Biochemist: This site on an acylphosphatase from a Spirochaetaceae bacterium mixes greasy side chains with polar and charged ones, across a helix and neighbouring strands. How does a nanobody cover the former while giving the latter partners?

Target: MDEKPVKAFTATVTGRVQGVGFRFSTQRKAKELGLSGFVQNRMDGAVRVVAEGNPEALSLLATWLSKGPPGAFVRNVHIENHQPHGSYNGFTVEF

Starting nanobody: EVQLVESGGGLVQPGGSLRLSCAASGRTSDIIVMGWFRQAPGKGRELVASILLKFNLTYYPDSVEGRFTISRDNAKRMVYLQMNSLRAEDTAVYYCAASGSPNLRSSYAYWGQGTQVTVSS

Predicted structure:
Amino acid sequence: MDEKPVKAFTATVTGRVQGVGFRFSTQRKAKELGLSGFVQNRMDGAVRVVAEGNPEALSLLATWLSKGPPGAFVRNVHIENHQPHGSYNGFTVEF
Amino acid sequence: EVQLVESGGGLVQPGGSLRLSCAASGRTSDIIVMGWFRQAPGKGRELVASILLKFNLTYYPDSVEGRFTISRDNAKRMVYLQMNSLRAEDTAVYYCAASGSPNLRSSYAYWGQGTQVTVSS
């Protein structure tokens, strides 16, 4: 199958990143970029983002995550690249 | 001002391997993406690999996917292109390039002088 390459990563975003609209803004950005996956708050205060899609779109999302929405203070973004899961439908916010 | 110097080109038989290196010097702090292009005689330049340096996120066109691997040194001053399963059609001058933009496929501002790779029996 010669479909466009699909890549994936899991990002862990730390800092003052919960309670500032980070998940909603991430979903909006990911949808703009045509990416699938999800975003969720972690119990330790970080935001986890799982994204799959076009590598160029992933590059743009990764760069955006380093800044986040107004009101956020991003200390660090740690990214683990991995094989796509392939089963996500759209990009969702998980609670 | 960024200077890029390639090395590692040469003559290799079909099916063989080569590893190209690119040394970056000068004001490298603004460089976000690095990549490798190639140009065969009479043809346009073609991207063959790129990497978002901070996150090691890579891109390859279909023509080299699975055969070429871009990587970087932990010190972030060197980028490599491992080329395996080489074919005659891979014969070209290979250029290292760099960008201050997160675009993996275009907007490259800095270029090396190139290194020749020849795949021949």

Structural biologist: It starts with CDR2 across helix and strands, and CDR3 against the helix. All structures and binding effects here are computed, not measured, and may be mistaken. Numbering runs sequentially along each chain, not by an antibody scheme. Each round alters the template, the best nanobody so far.

Biochemist: Take Thr58Leu in CDR2, where threonine only grazes target Pro55.

Structural biologist: Computed binding goes up, so this becomes the template. The leucine rests against target Asn81 and makes a backbone hydrogen bond to it, while binder Phe55 and Tyr59 gain packing. A backbone bond needs no particular side chain, so leucine probably helps by settling the loop.

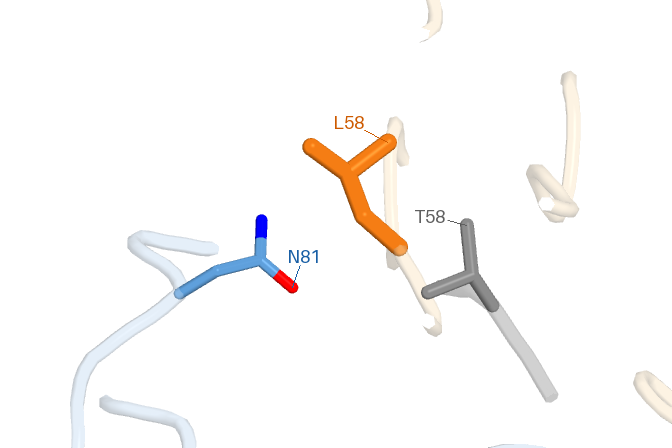
Thr58Leu beside target Asn81, with the old side chain gray, the new one orange and target residues blue. Throughout, dashed lines are the polar contacts of just the one model drawn; the text counts only contacts that most of the models share.

Biochemist: What about Pro102Arg in CDR3? The proline's backbone hydrogen-bonds to target Ser59.

Structural biologist: It is predicted to be very damaging, and no reliable pose emerges. Proline's ring may hold the loop in a shape that a long, flexible arginine cannot maintain.

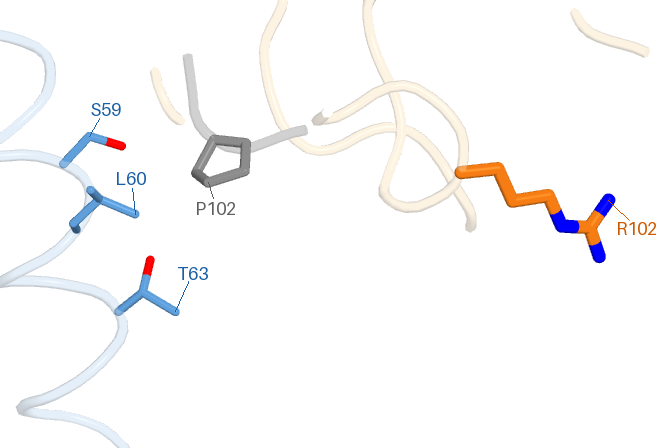
Pro102Arg overlaid on the template's pose, near target Ser59, Leu60 and Thr63.

Biochemist: Now Leu52Asp, Phe55Pro, Leu58Ile and Arg105Lys together. On the target, the leucines touch Ser59 and Asn81 respectively, the phenylalanine covers a patch including Ala62, Val77 and Ile79, and the arginine salt-bridges Glu56.

Structural biologist: Computed binding drops sharply, with no trustworthy placement. Putting charge at a packing position or proline in the loop could be costly, but no single change can be blamed.

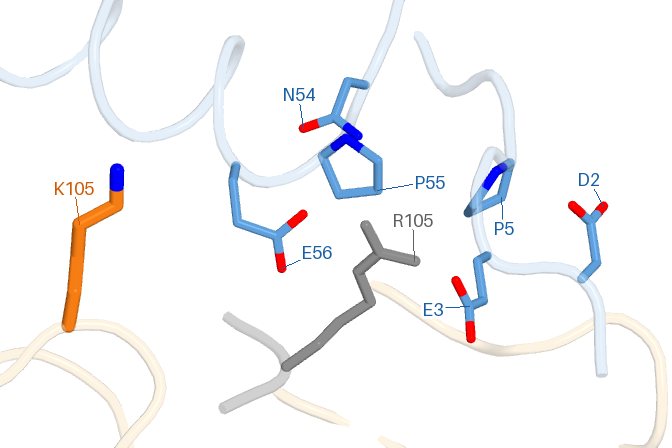
Arg105Lys overlaid on the template's pose, near target Pro5, Pro55 and Glu56.

Biochemist: And Leu52Arg, Phe55Trp, Pro102Gln and Arg105Tyr? The old residues at 52 and 102 meet target Ser59, while 55 covers that patch and 105 pairs with target Glu56.

Structural biologist: The set is predicted to be very harmful, leaving the pose uncertain. Added bulk and the loss of the arginine's charge are both plausible causes.

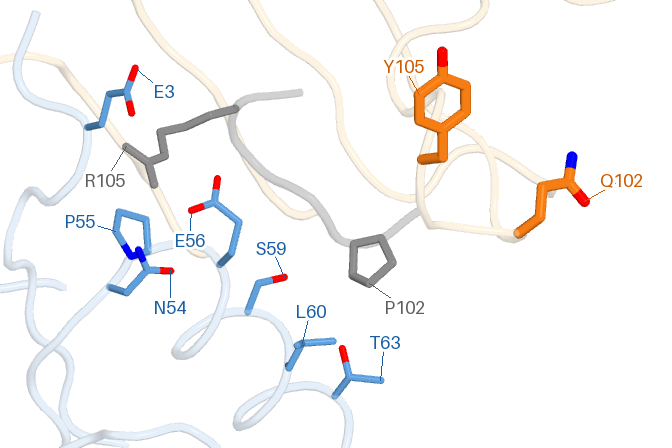
Arg105Tyr and Pro102Gln overlaid on the template's pose, near target Glu56, Ser59 and Thr63.

Biochemist: What does Leu58Arg do, given the leucine's packing and backbone bond with target Asn81?

Structural biologist: Computed binding falls steeply, and the nanobody has no dependable pose. Arginine could offer the same backbone bond, so its length or charge is the likelier problem.

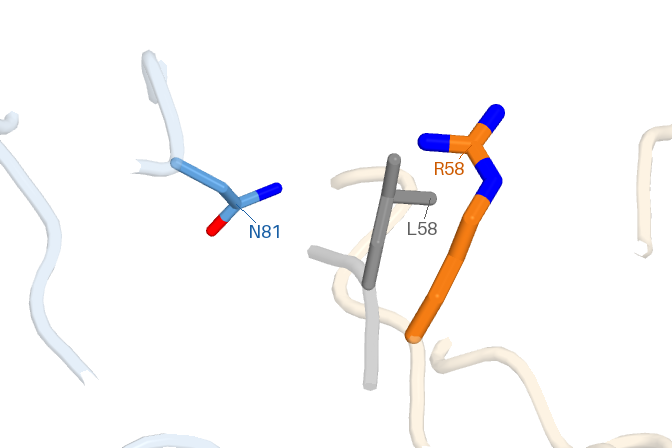
Leu58Arg beside target Asn81.

Biochemist: Consider Phe55Leu. The ring lies on target Ala62, Thr63, Ser66, Val77 and Ile79.

Structural biologist: That is predicted to be helpful, and the template takes it. Leucine keeps target Ala62 and Val77, while binder Leu57 picks up target Ile79 and binder Leu52 leaves target Ser59. The smaller side chain may let its neighbour settle onto the strand.

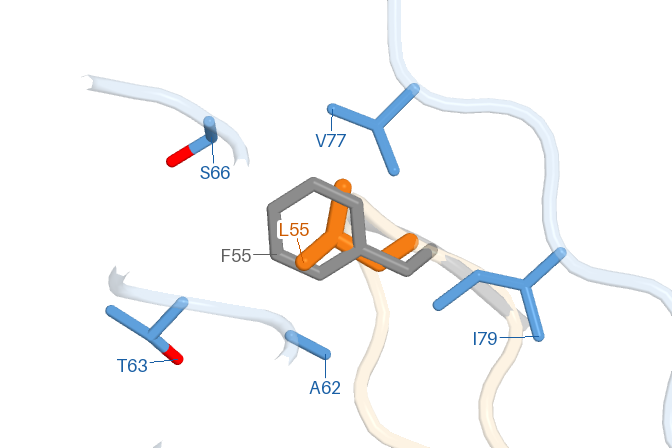
Phe55Leu among target Ala62, Thr63, Ser66, Val77 and Ile79.

Biochemist: Then Leu57Ile? This CDR2 leucine sits against target Phe9, Leu58, Ser59 and Ile79.

Structural biologist: It is predicted to be highly damaging, with no credible pose. Isoleucine is similarly greasy but branches nearer the backbone, which may not suit the loop as this template arranges it.

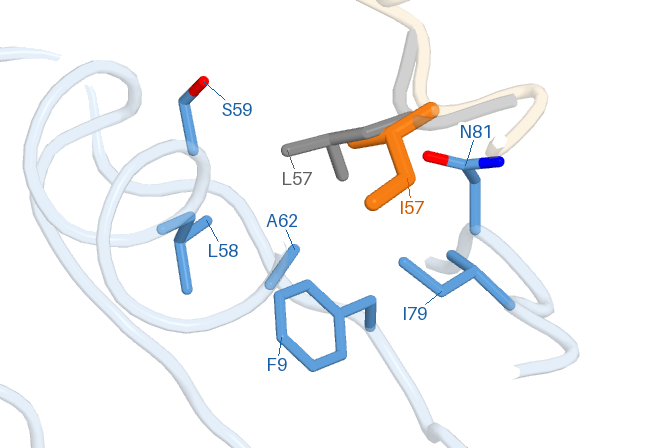
Leu57Ile overlaid on the template's pose, near target Phe9, Leu58, Ser59 and Ile79.

Biochemist: How about Arg105Thr? The CDR3 arginine touches target Pro5 and Pro55, and holds target Glu56 by a salt bridge and a backbone bond.

Structural biologist: Computed binding goes down. Threonine still touches target Pro55 and hydrogen-bonds to Glu56, but the salt bridge and the Pro5 contact disappear. A neutral hydroxyl probably cannot fully replace the charge here.

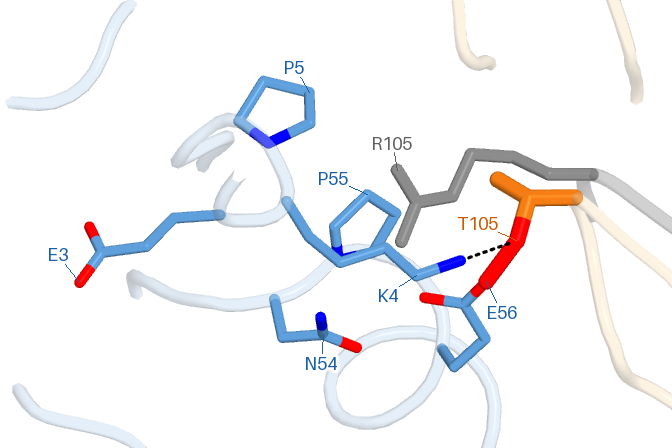
Arg105Thr near target Pro5, Pro55 and Glu56.

Biochemist: Take Ile31Val, Leu55Phe, Asn56Gly and Leu58Thr. Binder Ile31, in CDR1, has no steady partner, Leu55 meets target Ala62 and Val77, and the other two make backbone bonds to target Asn81.

Structural biologist: Together they are predicted to be very harmful. Valine stays clear of the target, and phenylalanine reaches target Ile79 and bonds to Asn81 through the backbone. Positions 56 and 58 lose their bonds to that asparagine, and binder Tyr59 loses packing. A loosened CDR2 could explain it, though the changes cannot be separated.

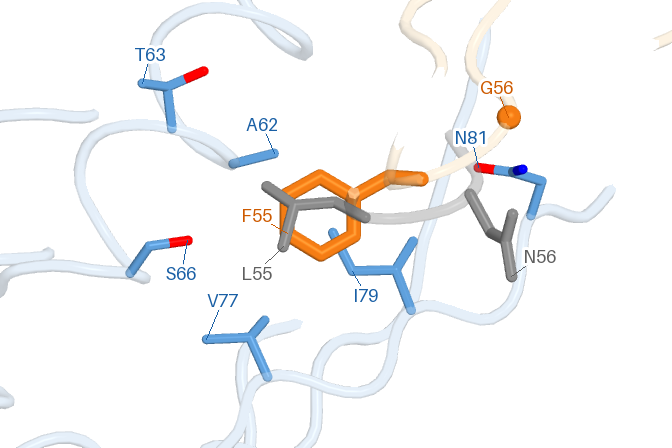
Leu55Phe and Asn56Gly near target Ala62, Val77, Ile79 and Asn81.

Biochemist: What of Asn103Arg, where the CDR3 asparagine lies against target Glu56?

Structural biologist: Computed binding goes down a long way, and no convincing pose remains. Opposite charges should attract, but binder Arg105 already pairs with that glutamate, so another arginine might crowd or repel it.

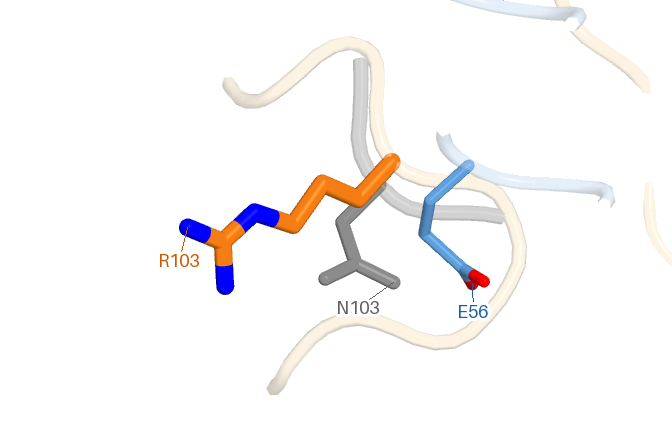
Asn103Arg overlaid on the template's pose, beside target Glu56.

Biochemist: And Pro102Ile, at the residue whose backbone bonds to target Ser59?

Structural biologist: It too is predicted to be severely damaging, without a settled pose. With both a charged and a greasy replacement faring badly, proline's compact, constrained ring seems to be what matters.

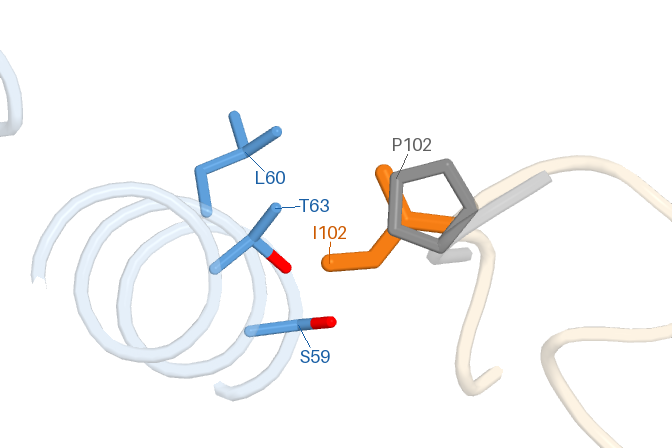
Pro102Ile overlaid on the template's pose, near target Ser59, Leu60 and Thr63.

Biochemist: Now Leu55Phe, Leu57Ile, Asn103Arg and Arg105Thr. The leucines cover the greasy patch from target Phe9 to Val77, and the other two meet target Glu56.

Structural biologist: The combination is predicted to be advantageous and becomes the template, although three of these changes were unfavourable alone and the other reverses a gain. Binder Arg103 now salt-bridges target Glu56, and Thr105 hydrogen-bonds to it, so the charge may have moved without being doubled. Binder Phe55 adds target Ile79 and a backbone bond to Asn81, which binder Leu58 releases, and Ile57 trades target Ile79 for Pro55. The changes appear to depend on one another.

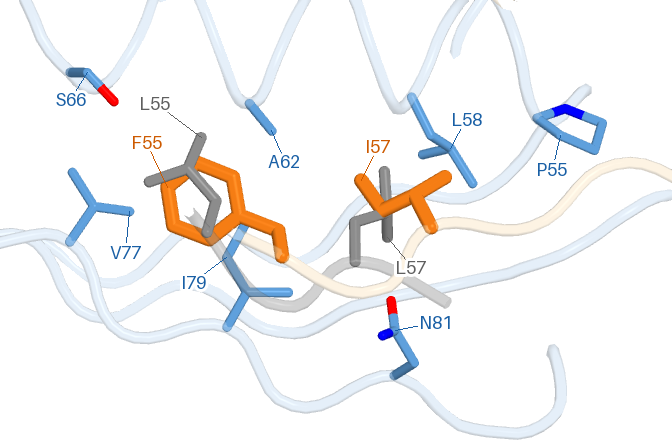
Leu57Ile and Leu55Phe near target Pro55, Leu58, Ala62, Val77, Ile79 and Asn81.

Biochemist: What happens with Thr105Gly? The threonine bonds to target Glu56 through both backbone and side chain.

Structural biologist: Computed binding plunges, and the placement becomes unreliable. Glycine removes the hydroxyl and frees the backbone, either of which could weaken the hold on that glutamate.

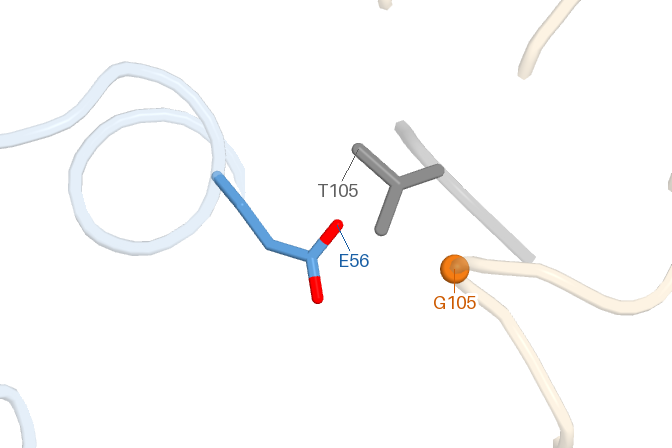
Thr105Gly overlaid on the template's pose, beside target Glu56.

Biochemist: And Phe55Met? The phenylalanine covers target Ala62, Val77 and Ile79, with a backbone bond to Asn81.

Structural biologist: It is predicted to be very harmful. Methionine keeps that packing but not the bond, and binder Leu104 stops packing against target Glu56. Since leucine served in an earlier template, a ring is not always needed; methionine may be too flexible.

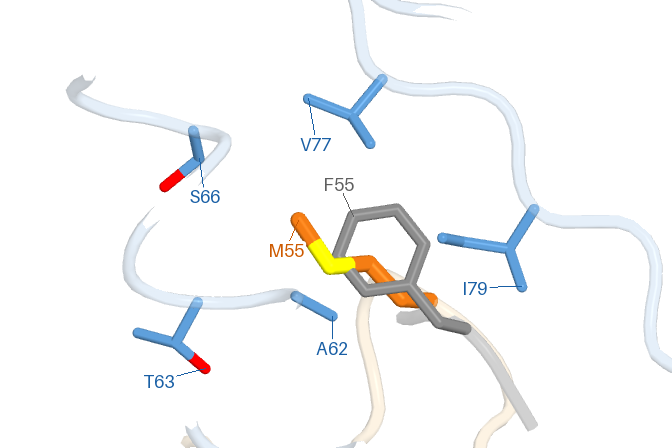
Phe55Met near target Ala62, Val77 and Ile79.

Biochemist: Consider Leu52Ile, Phe55Val, Asn56Arg and Ile57Leu. In that order, the old residues meet target Ser59, the patch around Val77, Asn81 and the patch around Phe9.

Structural biologist: Computed binding is much lower. The isoleucine only skims the helix, valine loses target Ala62, and arginine finds no steady partner, while leucine shifts toward target Ala62 and Ile79. Binder Leu58 regains its bond to target Asn81, but positions 55 and 56 lose theirs, and Arg103 loses its salt bridge. The cost may be spread across several changes.

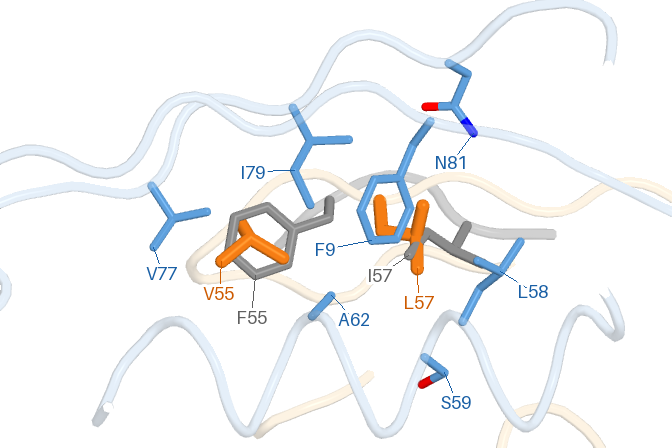
Ile57Leu and Phe55Val near target Phe9, Ala62, Val77 and Ile79.

Biochemist: What about Arg103Gln? The arginine lies along target Glu56 and salt-bridges it.

Structural biologist: The change is predicted to be strongly damaging. Glutamine makes no lasting contact, the pose shifts, and binder Ile57, Tyr59 and Leu104 each lose some packing on the helix. With threonine at 105, this charge probably anchors CDR3.

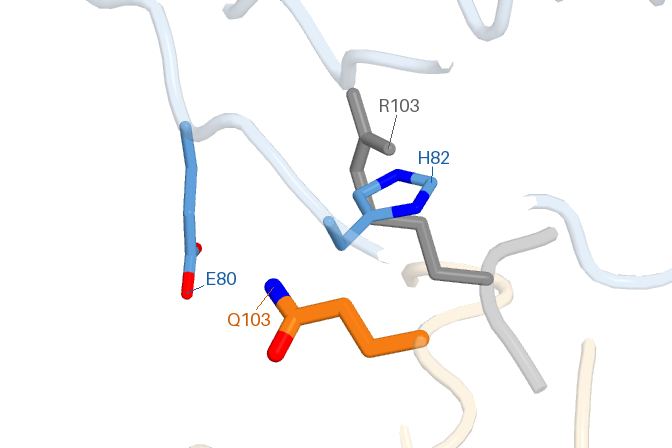
Arg103Gln with the old binder overlaid on the new pose, near target Glu80 and His82.

Biochemist: Take Leu52Gln, Lys54Asn, Leu58Phe and Pro102Tyr. Binder Lys54 and Leu58 just brush target Ser66 and Pro55. The other two meet target Ser59, and the proline also touches Leu60 and Thr63.

Structural biologist: Computed binding goes far down, with no believable pose. The earlier rounds make losing the proline a suspect, but this one does not isolate it.

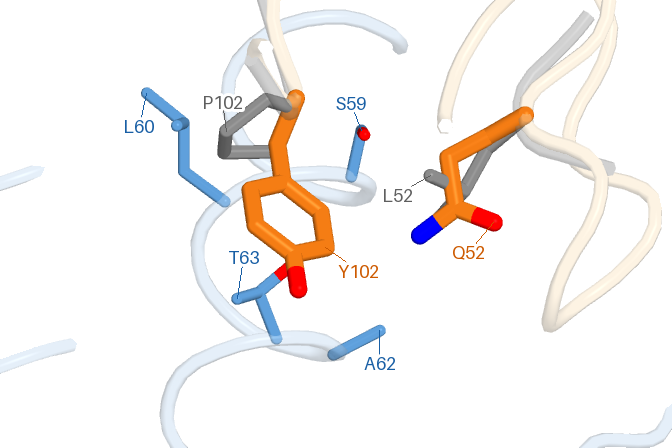
Pro102Tyr and Leu52Gln near target Ser59, Leu60, Ala62 and Thr63.

Biochemist: And Ile57Leu alone? The isoleucine contacts target Phe9, Pro55, Leu58 and Ser59.

Structural biologist: That is predicted to be very harmful. Leucine keeps all but target Pro55. Despite some new contacts elsewhere, binder Phe55 loses its bond to target Asn81 and binder Arg103 its salt bridge. The preference has reversed since the earlier template, suggesting that the favoured branching depends on the surrounding residues.

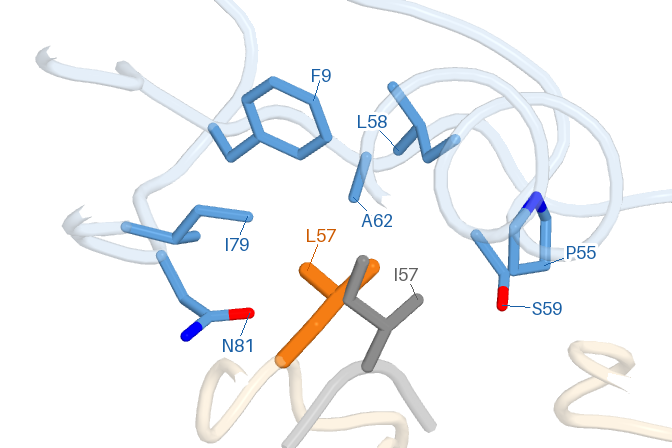
Ile57Leu near target Phe9, Pro55, Leu58 and Ser59.

Biochemist: Now Lys54Arg, Ile57Val, Tyr59Phe and Leu104Ala. The lysine grazes target Ser66, and the others all touch target Pro55, with the isoleucine also on Phe9 and the leucine on Glu56 and Ser59.

Structural biologist: Computed binding goes down, and the nanobody sits differently. Arginine bonds to the backbone of target Val74, valine meets Ile79, and phenylalanine moves onto the patch around Phe9. Alanine has no steady contact. Shrinking the two aliphatic side chains may let the binder slide, though neither change is isolated.

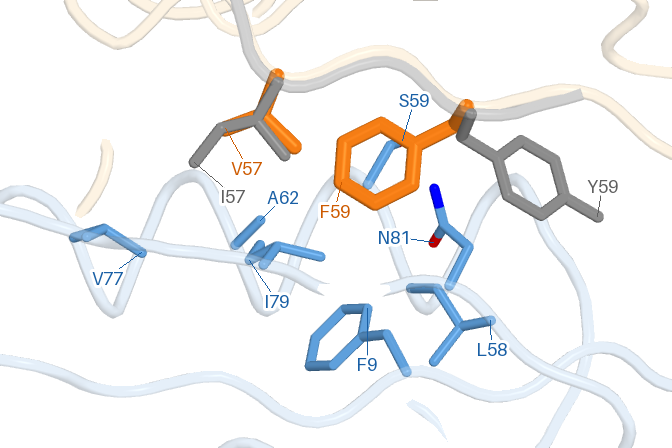
Ile57Val and Tyr59Phe with the old binder overlaid on the new pose, near target Phe9, Ser59, Ala62 and Ile79.

Biochemist: Which design comes out best?

Structural biologist: The template from round twelve, which differs from the start by Leu57Ile, Thr58Leu, Asn103Arg and Arg105Thr. Its predicted binding is far better, and its interface is modelled with confidence.

Final nanobody: EVQLVESGGGLVQPGGSLRLSCAASGRTSDIIVMGWFRQAPGKGRELVASILLKFNILYYPDSVEGRFTISRDNAKRMVYLQMNSLRAEDTAVYYCAASGSPRLTSSYAYWGQGTQVTVSS

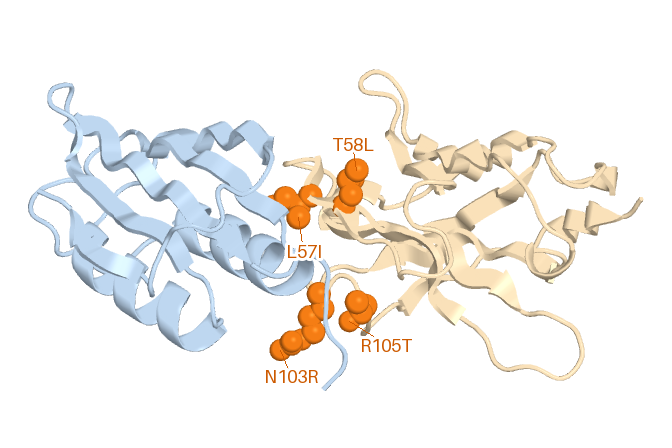
The whole final complex, with the target pale blue, the binder pale orange and side chains that differ from the start as orange spheres.

Biochemist: So what does this target want from a binder?

Structural biologist: The predictions favor greasy CDR2 side chains of the right shape: Phe55 over target Ala62, Val77 and Ile79, and Ile57 over target Phe9 and Leu58. The backbones of binder Phe55 and Asn56 hold target Asn81, and leucine is preferred at binder position 58, though it ends with little direct contact. Binder Leu52 and Tyr59 rest on the helix, while framework Glu65 pairs with target Lys7.

In CDR3, they favor Pro102 against target Ser59, Leu104 along the helix, and a single arginine for target Glu56, best placed at 103 with threonine hydrogen-bonding from 105. They disfavor replacing the proline, arginines at both 103 and 105 or at neither, and, on the binder's side, glycine at 105, methionine at 55 or arginine at 58. Binder positions 55, 57, 103 and 105 are best judged together, because a change predicted to be harmful alone can belong to the best combination.